The target, acyl carrier protein from Nocardioides: MTGTTLEPLTSEVRVLVAEIAELHPDQIEPDTPFAEADIDSLLAMEIAVHVESRFDVRFEDAEVKQVQTVRQLAELVARERARQP

The starting minibinder, 92 residues long: DKREELEEAAEEFEEAIEEVEERYIRKHGFRAEFFEFAREFFKRFRRHARAGDYRGMIREIRRFTRNFKADDDEVYEVVFRNLLKILRILKR

Predicted starting complex, target first:
Amino acid sequence: MTGTTLEPLTSEVRVLVAEIAELHPDQIEPDTPFAEADIDSLLAMEIAVHVESRFDVRFEDAEVKQVQTVRQLAELVARERARQP
Amino acid sequence: DKREELEEAAEEFEEAIEEVEERYIRKHGFRAEFFEFAREFFKRFRRHARAGDYRGMIREIRRFTRNFKADDDEVYEVVFRNLLKILRILKR
Repeated sequence: MTGTTLEPLTSEVRVLVAEIAELHPDQIEPDTPFAEADIDSLLAMEIAVHVESRFDVRFEDAEVKQVQTVRQLAELVARERARQP
Repeated sequence: DKREELEEAAEEFEEAIEEVEERYIRKHGFRAEFFEFAREFFKRFRRHARAGDYRGMIREIRRFTRNFKADDDEVYEVVFRNLLKILRILKR
């Protein structure tokens, strides 16, 4: 499957999002807008906090409010990890 | 201590909901059922907080986030801001 480019972090975040949202992983892809998967802003916020806890990172409040995809969450995690000494 | 922080945050959230409900009634001209849904959440959440039942508090928030529906952006802003604070305390 040379066409599959999911990064390990993005794949891990995708599984977590699917678990919390009670979706099959096939129902949400890295770039699927949360709104298209019936994940509203409050559920998205709950998911983001679980991601913070799982990966031991803290996002800005505005970032939590604006995140709309699995890829965006994974990018936030990667960015916050890079800031830690 | 975490329990005290959660009780304080819950009181602040409840006060914020009362304030936004007053504005909602002035704006729309009626009382919405989703404010009663929020009040039932506060009763259950405070009961768990007094018992030190953090797992129960997380369960109540999950029930709330999956079922709470409002037709007003101000209400969602109040809910979002306050739940974010509470969840972060719980997950710390």

The site was a mostly helical surface with a hydrophobic strip of target L42, M45 and V49, bordered by the acids E22, D40, E46, E52 and D61 and the bases R58 and K65. Binder helix 4 lay along the strip, while helix 3 met target I20, L42 and E46. All structures and effects on binding were computed, with a model scoring each interface, and none was measured. Each mutant was made from and compared with the template, the best design up to that point.

## Mutant 1

R66->Q + F68->Q + Y76->W + E77->D altered the starting design, in which R66 hydrogen-bonded to the backbone of target I20, F68 and Y76 leaned on target L42, and E77 paired with target K65. Predicted binding was weaker. D77 kept the salt bridge, but neither glutamine held a contact and W76 only grazed target S41. Uncovering target L42 probably contributed.

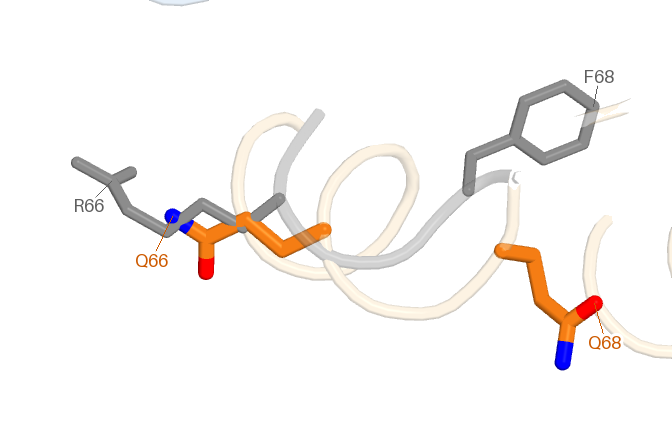
R66->Q + F68->Q, with the old binder laid onto the new pose, old side chains gray and new ones orange; target residues, otherwise blue, are too distant to be drawn. Each close-up shows one of several predicted models, with close polar atoms joined by dashes; the text goes by what most predictions agree on, which may be fewer bonds.

## Mutant 2

R66->K + F80->M + K91->P replaced the arginine bonded to target I20, the ring against target L42, M45, V64 and K65, and the lysine along target V49, H50 and S53. The ranking was essentially unchanged, and the template stayed. K66 reached target E22 and L43, M80 filled roughly the ring's place, and P91 made no lasting contact. Gains and losses may have cancelled.

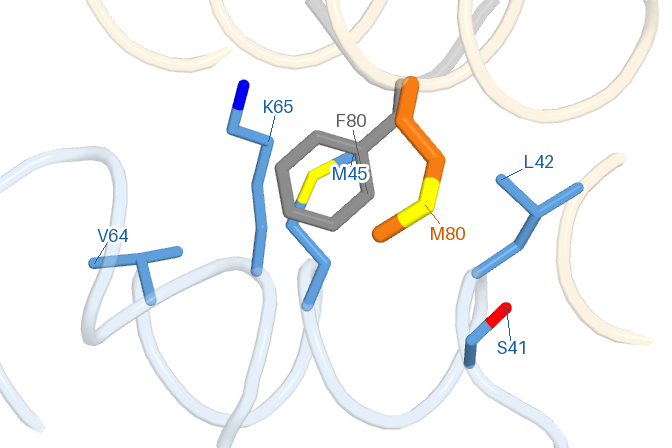
F80->M among target S41, L42, M45, V64 and K65.

## Mutant 3

E77->F + F80->S + L83->Y + L87->F changed a salt-bridge partner of target K65 and hydrophobic residues surrounding target M45. The mutant ranked far lower and could not be placed reliably. A small polar serine alongside bulky new rings may have spoiled the fit of helix 4.

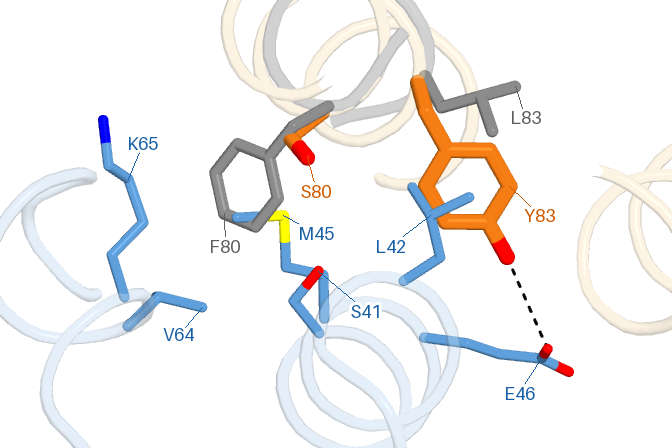
F80->S + L83->Y with target L42, M45, V64 and K65.

## Mutant 4

In V79->R + F80->L + K91->A, the valine and phenylalanine had touched target L42, and the lysine had hydrogen-bonded to target H50. This design was predicted to bind more weakly. R79 found no partner, L80 reached only target M45 and K65, and A91 scarcely met the surface. Binder I61 and R62 now touched target L42, and helix 3 lost hydrogen bonds, suggesting a less favorable seating.

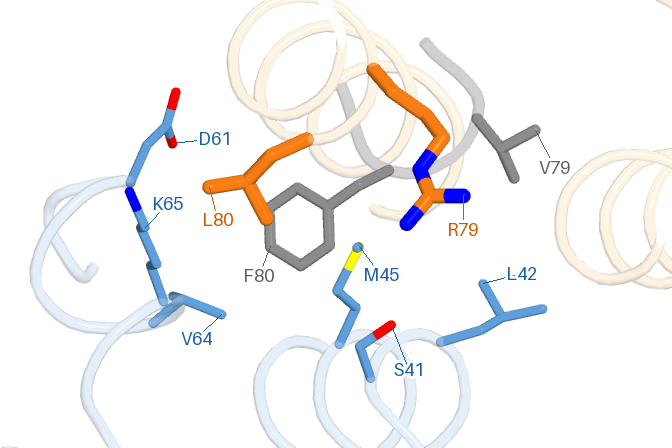
F80->L + V79->R near target L42, M45 and K65.

## Mutant 5

R66->E + L83->I + L84->H + L87->Y exchanged the arginine at target I20 and the leucines around target M45. Predicted binding was much weaker, with no dependable pose. Polar rings may have suited the strip poorly, and target E22 could have repelled the new glutamate.

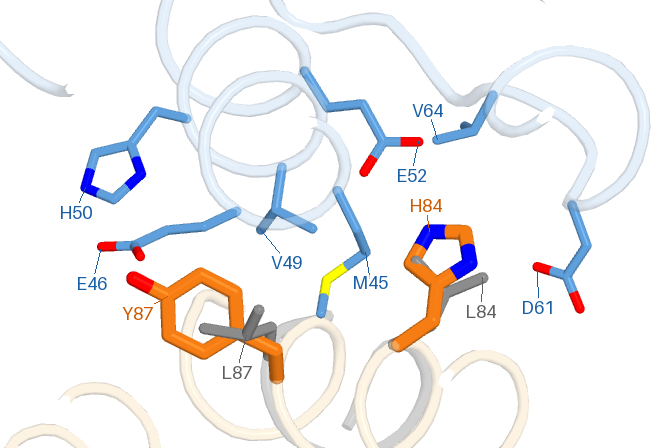
L84->H + L87->Y beside target M45, V49, H50 and D61.

## Mutant 6

R62->T + F80->W + L83->Y + K91->S involved the salt bridge to target E46, the packing around target M45 and the hydrogen bond to target H50. By the score it was far inferior. Its placement was uncertain, so crowding by the larger rings and loss of the charge pair were only plausible causes.

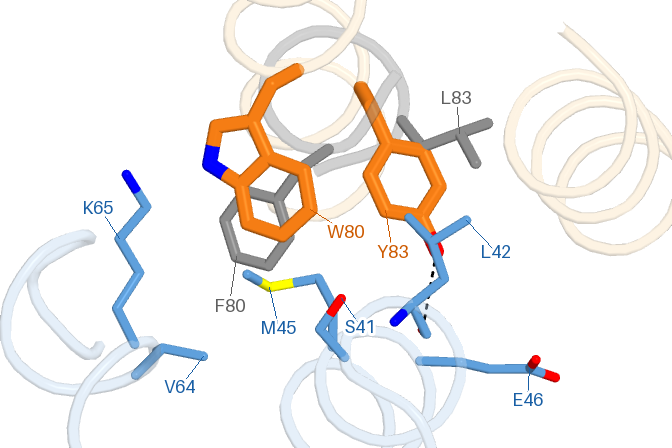
F80->W + L83->Y with target L42, M45, E46 and K65.

## Mutant 7

Before E77->D + L83->Q + R88->I, E77 paired with target K65 and L83 touched target M45, while R88 bridged target E52 and D61 and bonded to the backbone of target F59. The mutant ranked far lower, without a trustworthy pose. Isoleucine could supply none of the arginine's polar bonds, which likely added to the cost of a polar residue at 83.

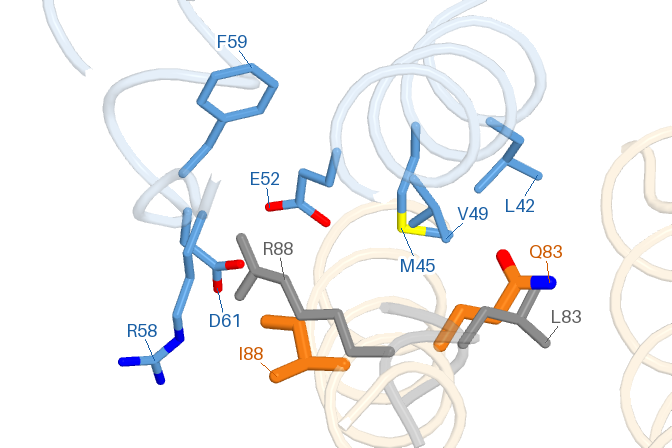
R88->I + L83->Q with target M45, E52, F59 and D61.

## Mutant 8

R62->W + R66->S + L84->F + K91->E replaced residues touching target E46, I20, M45 and H50, respectively. It was predicted to bind much more weakly. Contacts nevertheless persisted: W62 lay against target E22 and E46, F84 spread to target V49 and V64, and E91 still bonded to target H50. Stripping positive charge from beside an acidic surface, including the salt bridge to target E46, probably outweighed that packing.

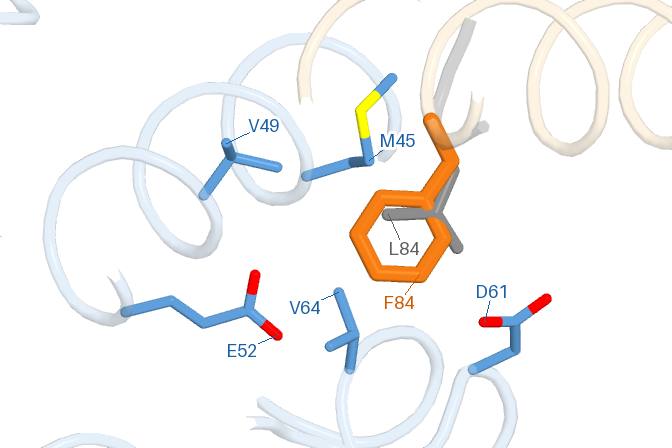
L84->F among target M45, V49, E52, D61 and V64.

## Mutant 9

In K69->R + E77->R + V79->L + L87->Y, K69 had brushed target D40, E77 had paired with target K65, and V79 and L87 had rested on the strip. The result ranked lower. R69 gained a salt bridge to target D40, but R77 had no partner. Y87 left target M45 and bonded to target H50, which lost its bond to binder K91. The new polar contacts apparently did not repay the losses.

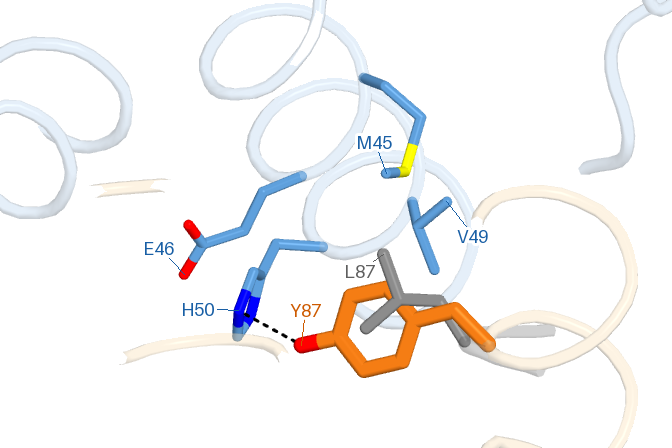
L87->Y beside target M45, E46, V49 and H50.

## Mutant 10

F68->M + L84->A + L87->F changed the loop ring on target L42 and leucines on target M45. Predicted binding was far weaker. F87 kept the leucine's partners, but M68 hardly reached target L42 and A84 lost target D61. All the replacements were nonpolar, so size and shape seemed to matter beyond hydrophobicity.

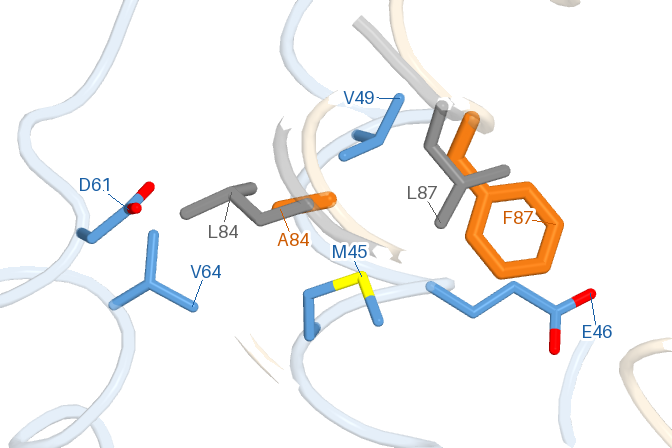
L87->F + L84->A with target M45, E46, V49 and D61.

## Mutant 11

E77->W + V79->M + K91->Y replaced partners of target K65, L42 and H50, in that order. The mutant was inferior by the score. W77 and Y91 still lay against their target neighbors, but without the salt bridge or hydrogen bond, and M79 made no stable contact. Bulk appeared a poor substitute for polar bonds at the rim.

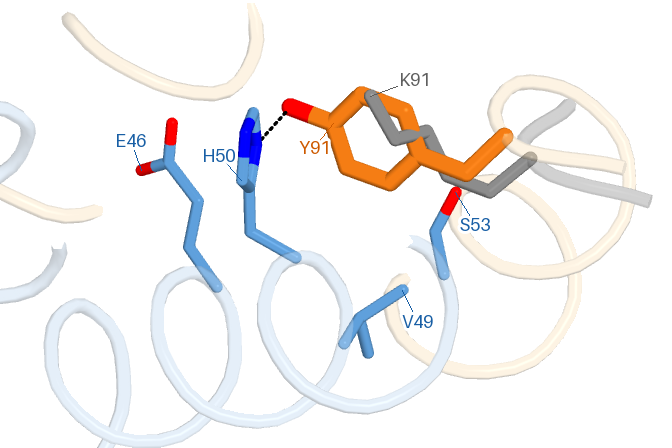
K91->Y near target E46, V49, H50 and S53.

## Mutant 12

Of the residues changed in R47->E + R66->K + R81->D, only R66 had held a steady contact, with the backbone of target I20. This mutant ranked higher and became the template. K66 formed a salt bridge with target E22 and lay against target L43, D81 paired with target K65, and E47 stayed out of contact. Better charge matching was the likely reason, though no replacement was isolated, and K66 had also appeared in mutant 2 without a net gain.

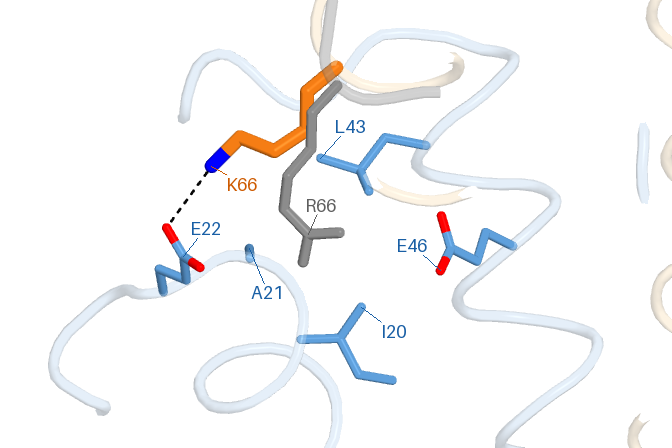
R66->K with target I20, A21, E22, L43 and E46.

## Mutant 13

R3->E + I58->Q + Y76->L + F80->M changed two residues without steady target contacts and two aromatics on target L42. It was predicted to bind more tightly, and all four replacements were carried forward. L76 kept target L42, while M80 touched target S41, L42, M45 and K65. Binder T65 gained packing against target L43 and E46, and K69 against target D40, although L87 lost target M45. Slimmer side chains may have let helix 3 and the loop settle better.

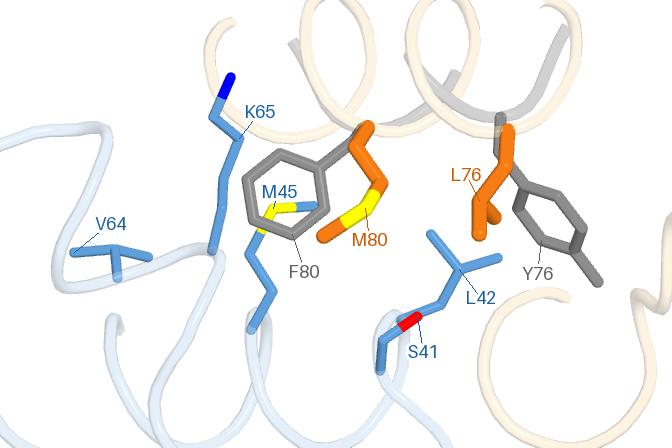
F80->M + Y76->L among target S41, L42, M45 and K65.

## Mutant 14

K69->R + L84->D + L87->A + R88->S altered the new template's partner for target D40, its leucines on target M45 and V49, and the arginine between target E52 and D61. The design ranked much lower and had no reliable placement. It probably suffered from lost hydrophobic bulk and from an acid facing target D61 with the arginine gone.

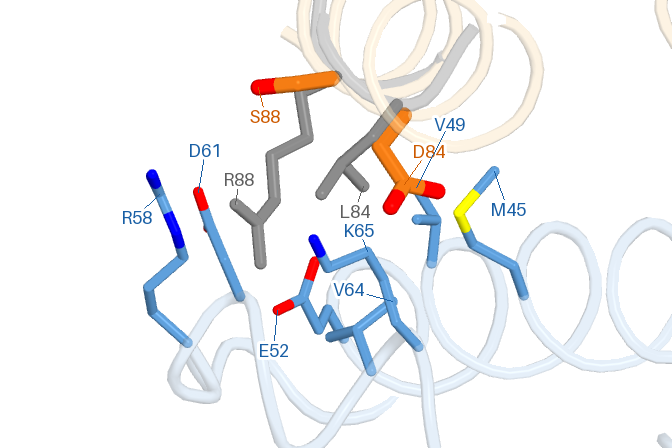
R88->S + L84->D, laid onto the template's pose, with target M45, E52 and D61.

## Mutant 15

In R62->H + F64->Q + R88->E, the arginines had paired with target E46, E52 and D61, while F64 had only skimmed target L42. Predicted binding was far weaker, and the pose was unresolved. Reversing the charge at 88, between target acids, was a plausible cause, as was losing the salt bridge at 62.

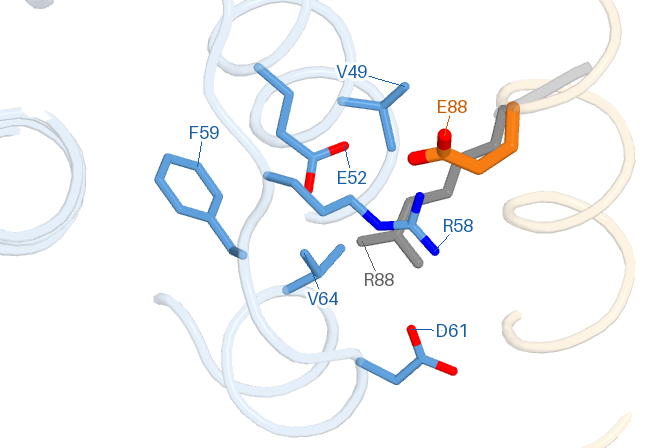
R88->E, laid onto the template's pose, with target E52, R58, F59 and D61.

## Mutant 16

K66->R + M80->F + L84->F restored two starting residues and enlarged a leucine. K66 had engaged target E22 and L43, and M80 and L84 had shared target M45. The mutant was greatly inferior by the score. R66 made only glancing contacts, F80 lost target S41, and F84 added target V49 and V64. Binder R62, T65 and K69 also shed contacts, so the neighboring rings may have propped the binder away from that side.

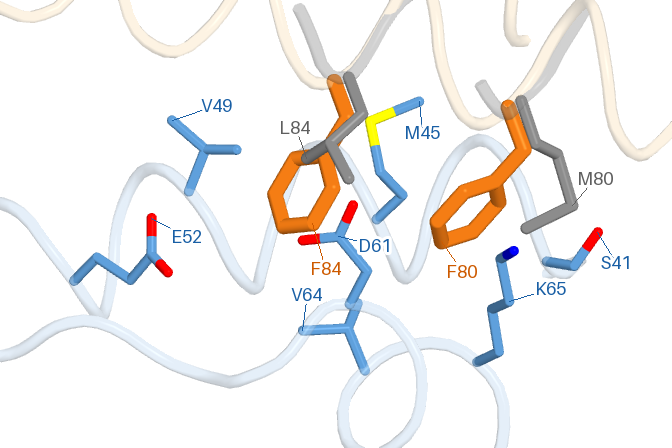
M80->F + L84->F among target S41, M45, V49, V64 and K65.

## Mutant 17

E77->Q + L87->I + R88->K made conservative replacements of residues touching target K65, V49 and the E52 and D61 pair, respectively. It ranked lower. I87 kept the same neighbors, but Q77 merely brushed target K65, and K88 held target D61 while losing target E52 and the F59 backbone. Lysine's amine apparently could not span what the broad guanidinium had.

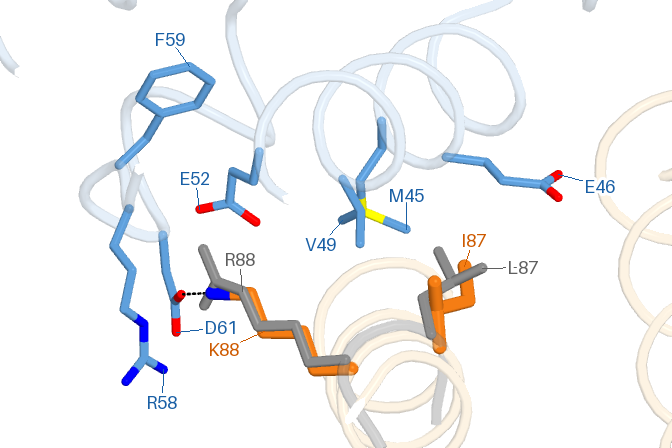
R88->K + L87->I with target V49, E52, F59 and D61.

## Mutant 18

K66->L + F68->Y + L84->E + K91->E changed residues that met target E22, L42, M45 and H50, respectively. Much weaker binding was predicted, and no credible pose emerged. Removing lysines and adding glutamates presumably set the binder against the target's acids, especially near target D61.

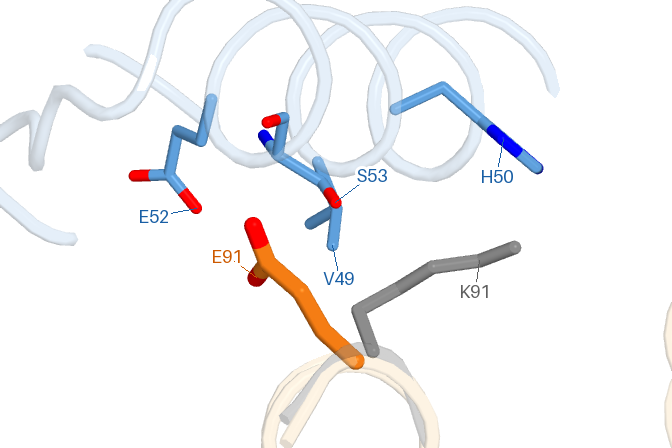
K91->E, laid onto the template's pose, with target V49, H50, E52 and S53.

## Mutant 19

R62->I + K66->N + K69->R replaced the salt-bridge partners of target E46, E22 and D40. The mutant ranked far lower. R69 preserved its bridge, but I62 and N66 made only marginal contact, and M80 slipped off target L42. Since helix 4 was unchanged in sequence, the basic residues of helix 3 seemed to carry a substantial share of the interface.

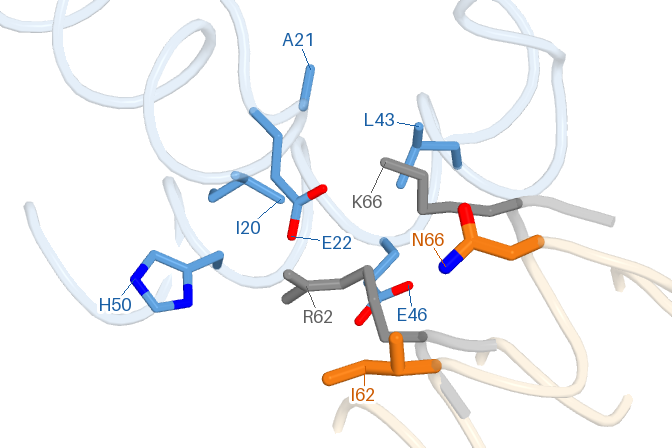
R62->I + K66->N near target I20, E22, L43, E46 and H50.

## The final design and what the target wanted

The best design was mutant 13, which ranked higher than the start and carried R3->E + R47->E + I58->Q + R66->K + Y76->L + F80->M + R81->D.

Its sequence: DKEEELEEAAEEFEEAIEEVEERYIRKHGFRAEFFEFAREFFKRFREHARAGDYRGMQREIRRFTKNFKADDDEVLEVVMDNLLKILRILKR

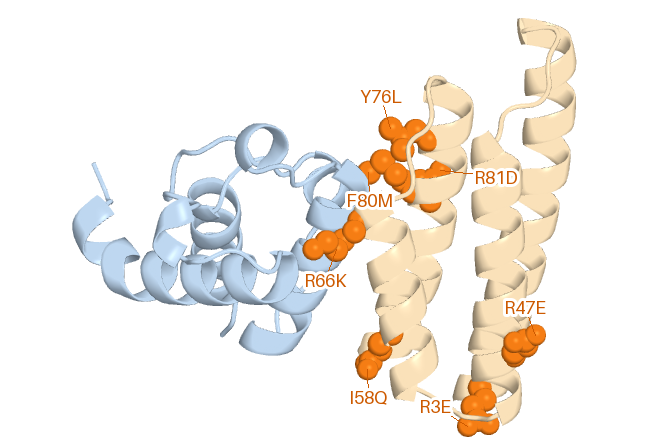
The final complex, with the target pale blue, the binder pale orange and side chains that differ from the start as orange spheres.

The predictions favored a largely aliphatic face on the hydrophobic strip: binder L76, V79 and M80, with the loop's F68, around target L42; M80, L83 and L84 around target M45; and L87 on target V49. Around it they favored complementary polar groups: R62 and T65 at target E46, K66 at target E22, K69 at target D40, R88 spanning target E52 and D61, and E77 and D81 at target K65. Binder K91 bonded to target H50 but seemed less essential, since one mutant lost it without a net cost.

Because replacements always came in groups, these preferences were inferences. Still, every mutant that changed R62, L83 or L84 ranked far lower, and every one that changed L87 or R88 also fell behind. The predictions argued against aromatic, very small or polar residues in place of the central leucines, against giving up arginine at 62 or 88, and against trading the rim's salt bridges for extra bulk.